The target is a peptidase A2 domain-containing protein, or possibly one domain of it, from unclassified Candidatus Omnitrophota.

Target sequence: MAVTTFRYRREPSQAFGTTLRPIASVLLATSTARLEVAMYIDSGADMTLIPFHLGRSLGFRQRPTDRVLELSGISGAGVPYLLRTVRLRIGTRWLKIRLAWVLIEEVPLLLGRADLFPKCQILFDEHDERVLFTFRSGEMG

Starting binder: MITLAFDGNFKLKNKKGKLKRFELYIYMSIRDGKPRYYLILFDFDENYAYTLSKSIPKSKLKKAIKELLKKVLK

The two are predicted to dock like this:
Amino acid sequence: MAVTTFRYRREPSQAFGTTLRPIASVLLATSTARLEVAMYIDSGADMTLIPFHLGRSLGFRQRPTDRVLELSGISGAGVPYLLRTVRLRIGTRWLKIRLAWVLIEEVPLLLGRADLFPKCQILFDEHDERVLFTFRSGEMG
Amino acid sequence: MITLAFDGNFKLKNKKGKLKRFELYIYMSIRDGKPRYYLILFDFDENYAYTLSKSIPKSKLKKAIKELLKKVLK
Repeated sequence: MAVTTFRYRREPSQAFGTTLRPIASVLLATSTARLEVAMYIDSGADMTLIPFHLGRSLGFRQRPTDRVLELSGISGAGVPYLLRTVRLRIGTRWLKIRLAWVLIEEVPLLLGRADLFPKCQILFDEHDERVLFTFRSGEMG
Repeated sequence: MITLAFDGNFKLKNKKGKLKRFELYIYMSIRDGKPRYYLILFDFDENYAYTLSKSIPKSKLKKAIKELLKKVLK
């Protein structure tokens, strides 16, 4: 079993002054690009989200035949996205995941459940301010 | 259902006279029987998009495009 650890990051919070967030530094890769990004680990998110420009940097392009999907919004207005596949590296482990390439910029960089959470155990250790990813031997995306 | 209603490439000079490349995407959805629009103005030189956080009605479309262009041409 391989274990990869990230320390929580302190970020400004309007409500609390500062807050600790479980953020992983990961690689996202396509055939044309590799990008290191800091992503918030969110077990409440059905899928991984990236903003529009990041998908462009990964080489994604919109097509007239794309199926445009919506994320549910608080106001009832959806946020449009396109489904795309990338390779994700956490520590030394590569996974193939589907993600939402969101068609606006004002979205968080989230690691969500789809294709990721079933492949590993994730320990949120708030006391020691760290998050641990544990992968089973032979779990290759 | 959201569809891509417009996709156009163009170049404009900024206030410093530099020619910059853009692409405008307009997506349309029908909400309560009325069309709503999302705008994405992509700046190739900065590799960044200027977007609206929510959809707008057709009557606001021209004004919204003008406002996005003002942001990118500073």

All structures and binding effects here are computed, and only experiments could confirm them.

## Candidate 1: I2T and Y27F

The starting binder is the first template for mutation. Its I2, on strand 1, rests against the target's V68, E70 and P80. Its Y27, on strand 2, hydrogen-bonds to target Q62 and touches V68 and L103. Do I2T and Y27F make the association less stable?

Prediction: Yes, much less stable, with no reliable bound arrangement. Threonine offers less nonpolar surface and phenylalanine lacks the hydroxyl, so either could be responsible.

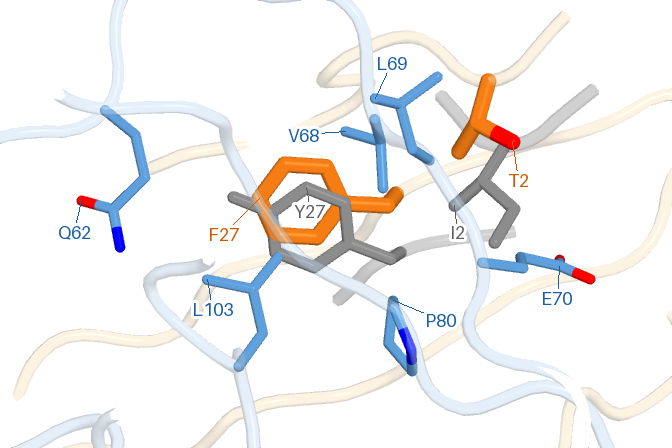
I2T and Y27F near target Q62, V68, E70, P80 and L103, with old side chains gray, new ones orange and target residues blue. Only one of the repeated predictions is pictured each time, with dashes for its possible hydrogen bonds; only those that persist from model to model count as bonds in the text.

## Candidate 2: Y25H and Y38G

Binder Y25, on strand 2, lies against target F52 and hydrogen-bonds to R56 and Q62. Binder Y38, on strand 3, touches target P80 and bonds to the G78 backbone. With Y25H and Y38G, would the binder lose grip?

Prediction: Yes, its grip would loosen, and its placement becomes uncertain. Histidine has a shorter reach and glycine has no side chain, which probably leaves gaps.

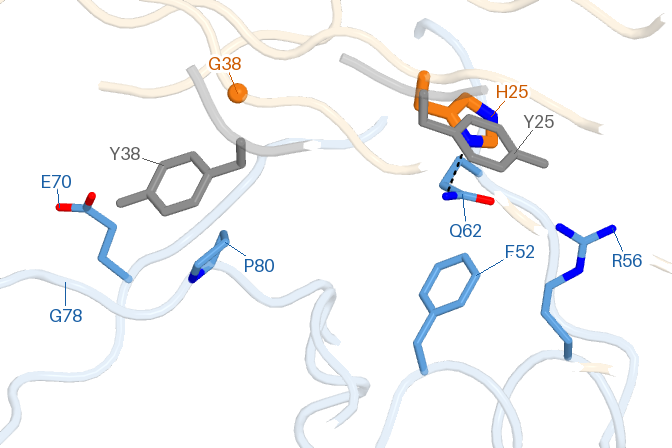
Y25H and Y38G with target F52, R56, Q62, G78 and P80.

## Candidate 3: Y25R and A49L

Binder A49, on strand 4, nestles against target F52 and E105, bonding to E105 through its own backbone. Does A49L, together with Y25R beside target F52, R56 and Q62, reduce affinity?

Prediction: Yes, affinity seems to decrease, and no convincing complex emerges. Arginine may repel target R56, and leucine may be too bulky.

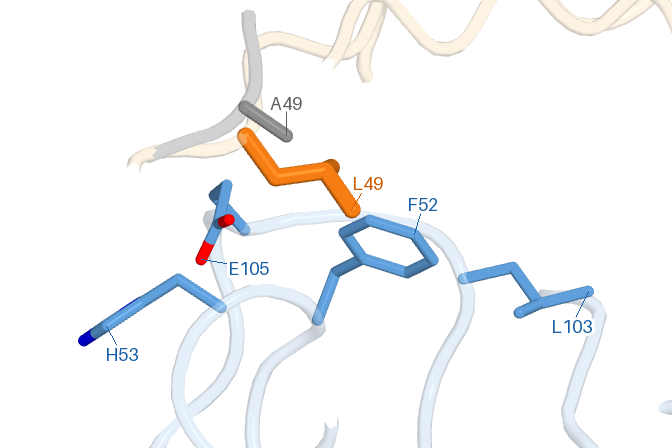
A49L laid onto the template's pose, near target F52, H53, L103 and E105.

## Candidate 4: I40T

Binder I40, on strand 3, meets the target's hydrophobic F52 and L103. Does I40T destabilize the association?

Prediction: Yes, association becomes less stable, with no dependable binding position. In this template, the smaller, more polar threonine apparently cannot make up for isoleucine's packing.

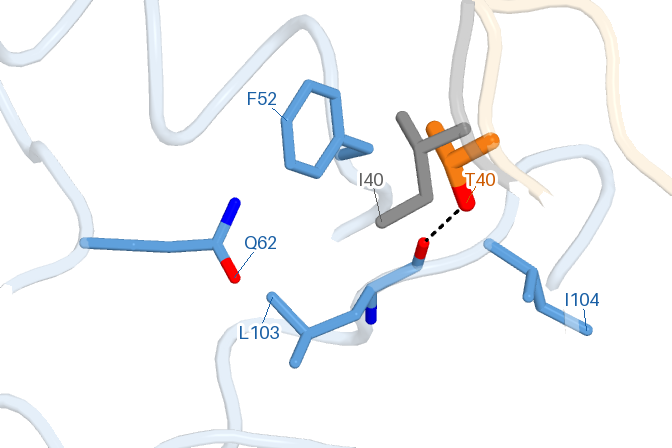
I40T with target F52, Q62, L103 and I104.

## Candidate 5: Y25V and Y38E

Binder Y25 reaches target F52, R56 and Q62, while binder Y38 reaches G78 and P80. Would a variant carrying Y25V and Y38E lose grip?

Prediction: Yes, its grip would loosen greatly, leaving its position unresolved. Valine cannot make tyrosine's hydrogen bonds, and glutamate brings charge toward the nonpolar target P80. Both may contribute.

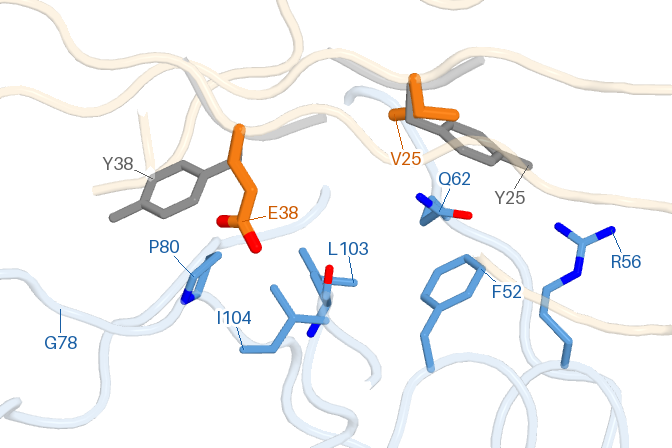
Y25V and Y38E laid onto the template's pose, near target F52, R56, Q62, G78 and P80.

## Candidate 6: A49L

Binder A49 fits its methyl group against target F52 and E105. Does A49L alone reduce affinity?

Prediction: Yes, affinity seems to fall sharply, with no credible docking. Leucine probably crowds a spot where the binder's backbone comes close to the target. Why the drop is milder alongside Y25R is unclear.

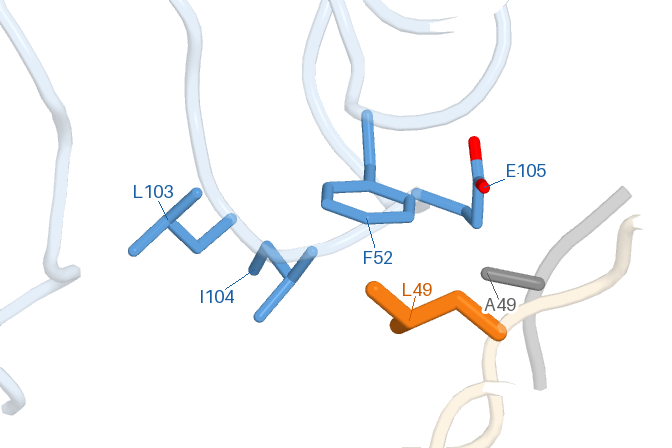
A49L with target F52, L103, I104 and E105.

## Candidate 7: Y38A and F42L

Binder F42, on strand 3, leans on F52 and R56 in a target helix. Does F42L, combined with Y38A beside target G78 and P80, make the association less stable?

Prediction: Yes, stability declines, and the binding geometry is uncertain. Both mutations remove aromatic rings, whose broad faces likely suit these surfaces.

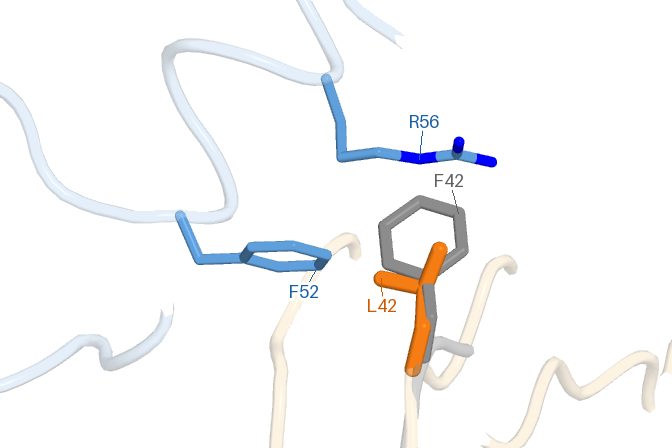
F42L with target F52 and R56.

## Candidate 8: I2M and N47Q

Binder I2 touches target V68, E70 and P80, and binder N47, on strand 4, hydrogen-bonds to target S57. Would I2M and N47Q loosen the grip?

Prediction: Yes, the grip would loosen, with no trustworthy placement. Both replacements keep similar chemistry but are longer and more flexible, so shape may be the problem.

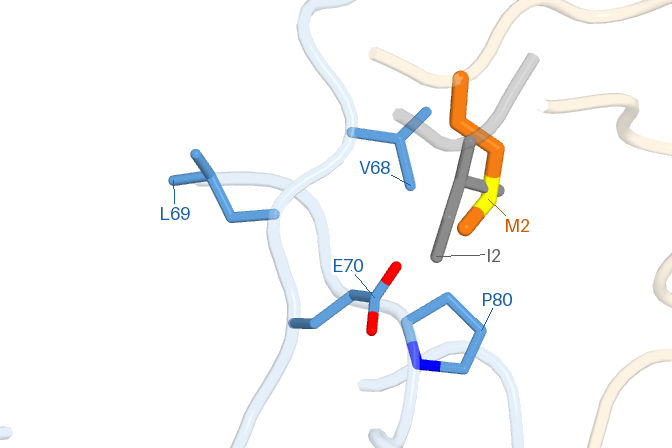
I2M with target V68, L69, E70 and P80.

## Candidate 9: Y38F and T51S

Binder T51, on strand 4, touches target I104 and bonds to the E105 backbone. Binder Y38 touches target P80 and bonds to the G78 backbone. Do Y38F and T51S reduce affinity?

Prediction: No, affinity seems to increase, and this becomes the template. Binder F38 has no persistent target contact, S51 only grazes target I104 and E106, and binder R31 loses its salt bridge to target E70. These contacts do not explain the gain, though the bond to G78 appears dispensable.

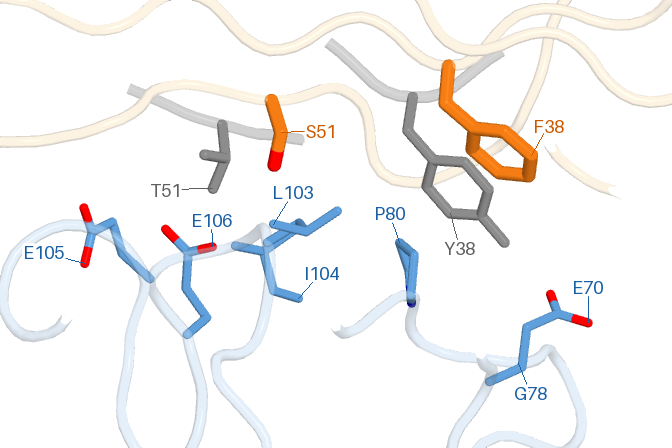
Y38F and T51S with target G78, P80, I104, E105 and E106.

## Candidate 10: F42Y

Binder F42 lies against target F52 and R56. Does adding a hydroxyl through F42Y make the association less stable?

Prediction: No, association becomes more stable, and Y42 joins the template. The ring keeps its partners, binder L4 now touches target P64, and binder R31 again pairs with target E70. The hydroxyl may suit the polar surroundings of R56, although it shows no hydrogen bond to the target.

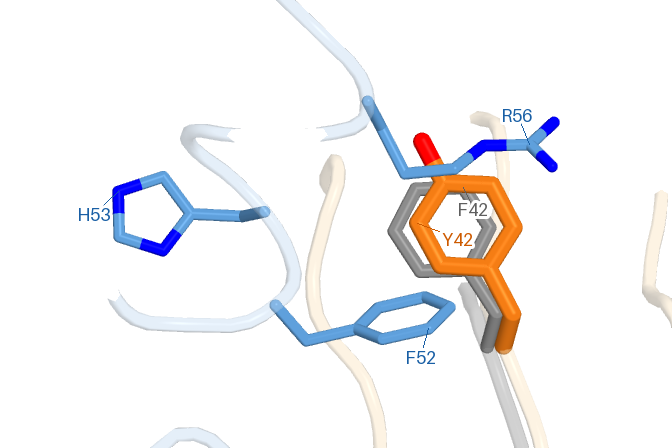
F42Y with target F52, H53 and R56.

## Candidate 11: I40T and S53I

In this template, binder I40 touches target L103, while binder S53, in a loop, has no lasting target contact. Would an I40T and S53I variant lose grip?

Prediction: Yes, its grip would loosen greatly. Yet binder T40 bonds to the target's L103 backbone, I53 brushes target G78, and binder S51 settles against target I104. The contacts leave the loss unexplained, though isoleucine might distort the loop.

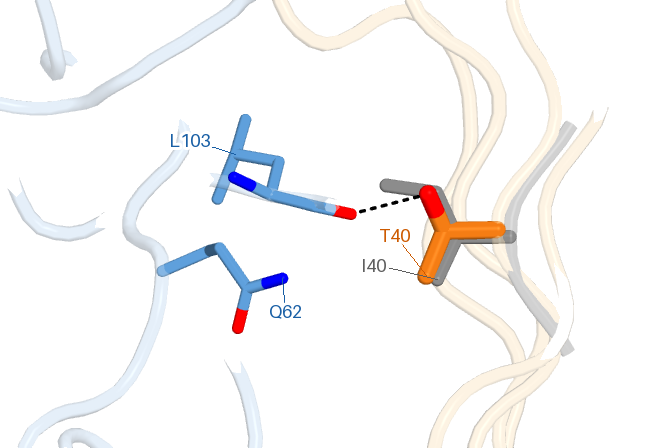
I40T with target Q62 and L103.

## Candidate 12: K13Y and I40T

Binder K13, on strand 1, does not consistently reach the target. Does K13Y, paired with I40T beside target L103, reduce affinity?

Prediction: No, affinity seems steady, and the template stays. Binder Y13 finds no regular partner, while T40 touches target F52 and bonds to the L103 backbone. Elsewhere, gains and losses may cancel: binder Y25, for example, gains contact with target F52 but loses its bond to Q62.

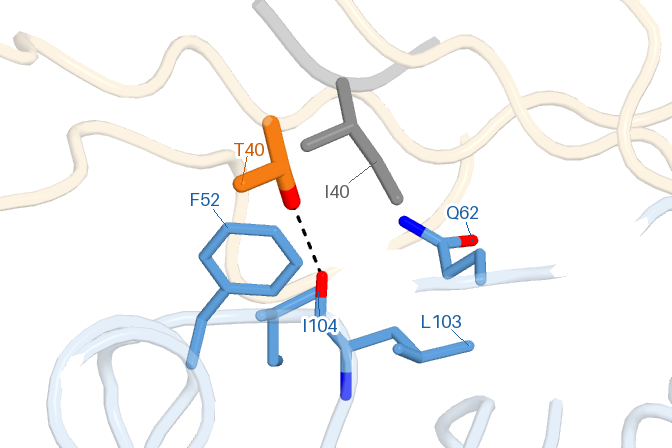
I40T with target F52, Q62, L103 and I104.

## Candidate 13: S29R and I40T

Binder S29, on strand 2, has no stable target contact, and binder I40 touches target L103. Do S29R and I40T make the association less stable?

Prediction: No, stability is about the same, so neither is carried forward. Binder R29 forms a salt bridge with target E70 and bonds to the G78 backbone, while T40 again engages target F52 and L103. Lost contacts, including binder L4 with target P64, may offset these additions.

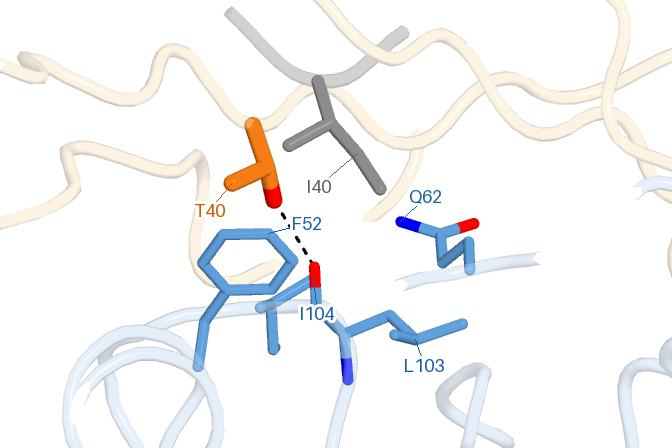
I40T with target F52, Q62, L103 and I104.

## Candidate 14: S29R and P57S

Neither S29 nor the binder's loop residue P57 holds a steady contact with the target. Would S29R and P57S loosen the grip?

Prediction: No, the grip stays about the same, and the template is retained. Binder R29 pairs with target E70, while the new serine finds no lasting partner. The salt bridge may add little because binder R31 already pairs with E70.

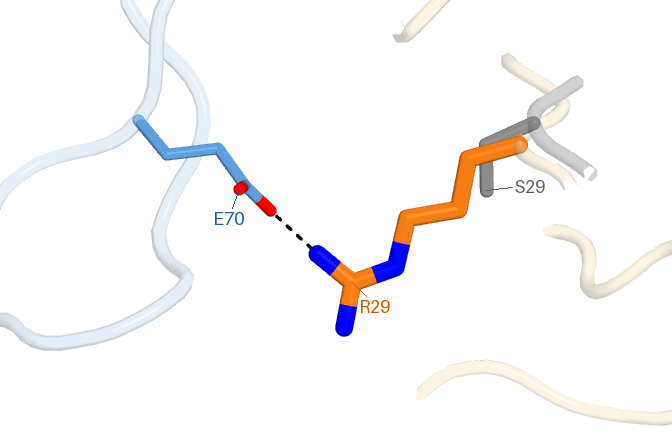
S29R with target E70.

## Candidate 15: Y48E and A49L

On strand 4, binder Y48 lies against target E105 and hydrogen-bonds to E106, and binder A49 meets target F52 and E105. Do Y48E and A49L reduce affinity?

Prediction: Yes, affinity seems to drop steeply, with no reliable complex. Glutamate could repel the acidic target loop, but A49L alone was already very damaging in the starting binder.

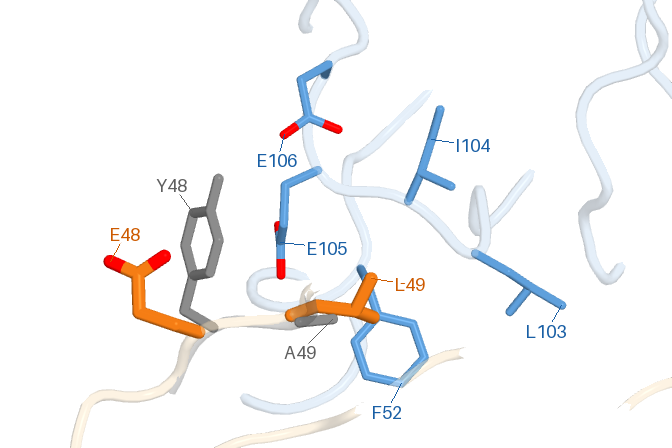
Y48E and A49L laid onto the template's pose, near target F52, E105 and E106.

## Candidate 16: E23K and Y25R

Binder E23, on strand 2, lightly touches target R56, and binder Y25 hydrogen-bonds to R56 and Q62. Do E23K and Y25R destabilize the association?

Prediction: Yes, association becomes far less stable, and the binder has no clear position. Both mutations bring positive charge toward target R56, making repulsion a likely cause.

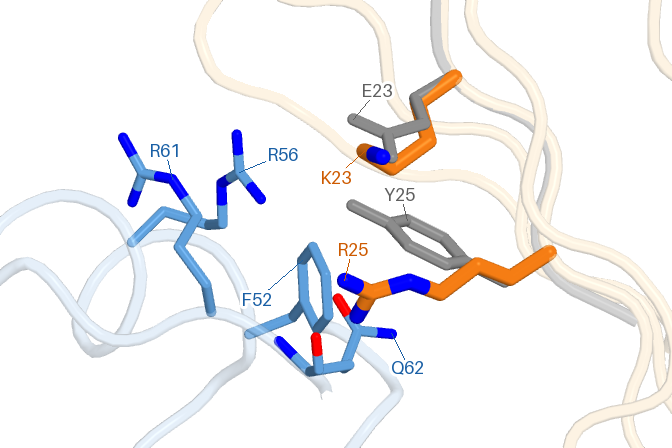
E23K and Y25R laid onto the template's pose, near target F52, R56, R61 and Q62.

## Candidate 17: Y25P and N47L

Binder N47 touches target H53 and bonds to S57, while binder Y25 bonds to target R56 and Q62. Would a Y25P and N47L variant lose grip?

Prediction: Yes, its grip would loosen severely, with no convincing docking. Proline removes the tyrosine's bonds and may disrupt the strand, which could mask any effect of leucine.

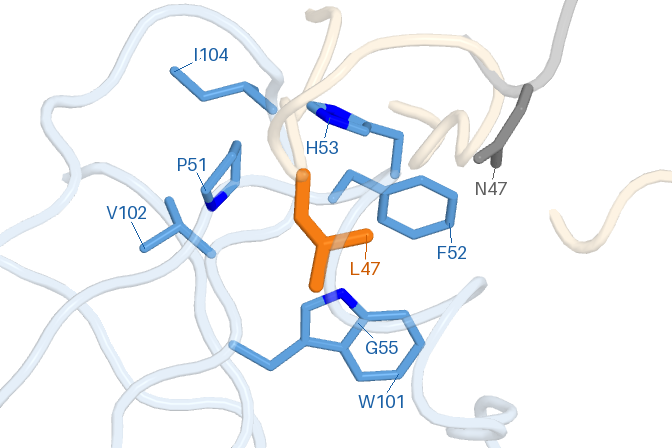
N47L laid onto the template's pose, near target P51, F52, H53 and G55.

## Candidate 18: I40T and N47G

Binder I40 touches target L103, and binder N47 meets target H53 and S57. Do I40T and N47G reduce affinity?

Prediction: No, affinity seems to increase, and both are kept. Binder T40 touches target F52 and bonds to the L103 backbone, while G47 only skims target H53 and S57. Binder E23 gains a salt bridge to target R56, although binder Y25 loses its bond to Q62. I40T brings no gain in the other candidates, so glycine may help by letting the binder settle differently, but N47G is never tested alone.

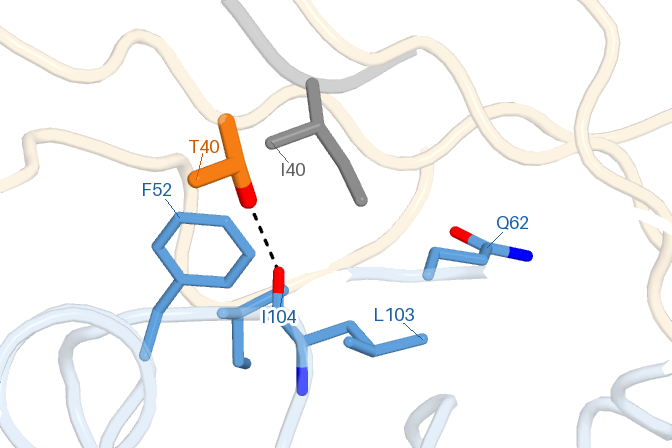
I40T with target F52, Q62, L103 and I104.

## What the target favors

Candidate 18 is the best design overall, carrying Y38F, I40T, F42Y, N47G and T51S. It is predicted to bind far better than the starting binder, with a confidently modelled interface.

Final binder: MITLAFDGNFKLKNKKGKLKRFELYIYMSIRDGKPRYFLTLYDFDEGYAYSLSKSIPKSKLKKAIKELLKKVLK

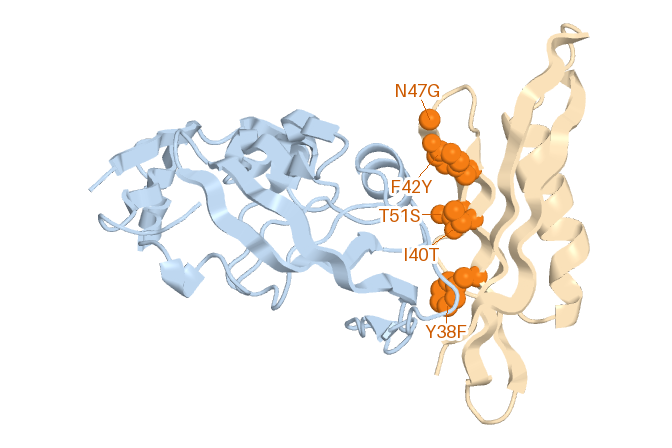
The final complex, with the target pale blue, the binder pale orange and side chains that differ from the start as orange spheres.

The predictions favor surrounding target F52 with binder Y25, T40, Y42 and a small A49. Target R56 suits aromatic and acidic neighbors: Y25 hydrogen-bonds to it, Y42 lies against it and E23 pairs with its charge.

Around target P80, the predictions favor nonpolar surface from binder I2, Y27 and F38, with Y27 also bonding to target Q62. Along the target's L103 to E105 loop, the small hydroxyl-bearing T40 and S51 bond to the backbone, while binder Y48 covers target E105 and H53. Threonine at 40 depends on context, and is favored only alongside G47.

The clearest thing to avoid is leucine's bulk at binder position 49. Paired mutations also argue, less directly, against replacing Y25, removing the rings at 38 or 42, and placing positive charge near target R56 or negative charge near E105. An extra salt bridge to target E70 brings no predicted advantage.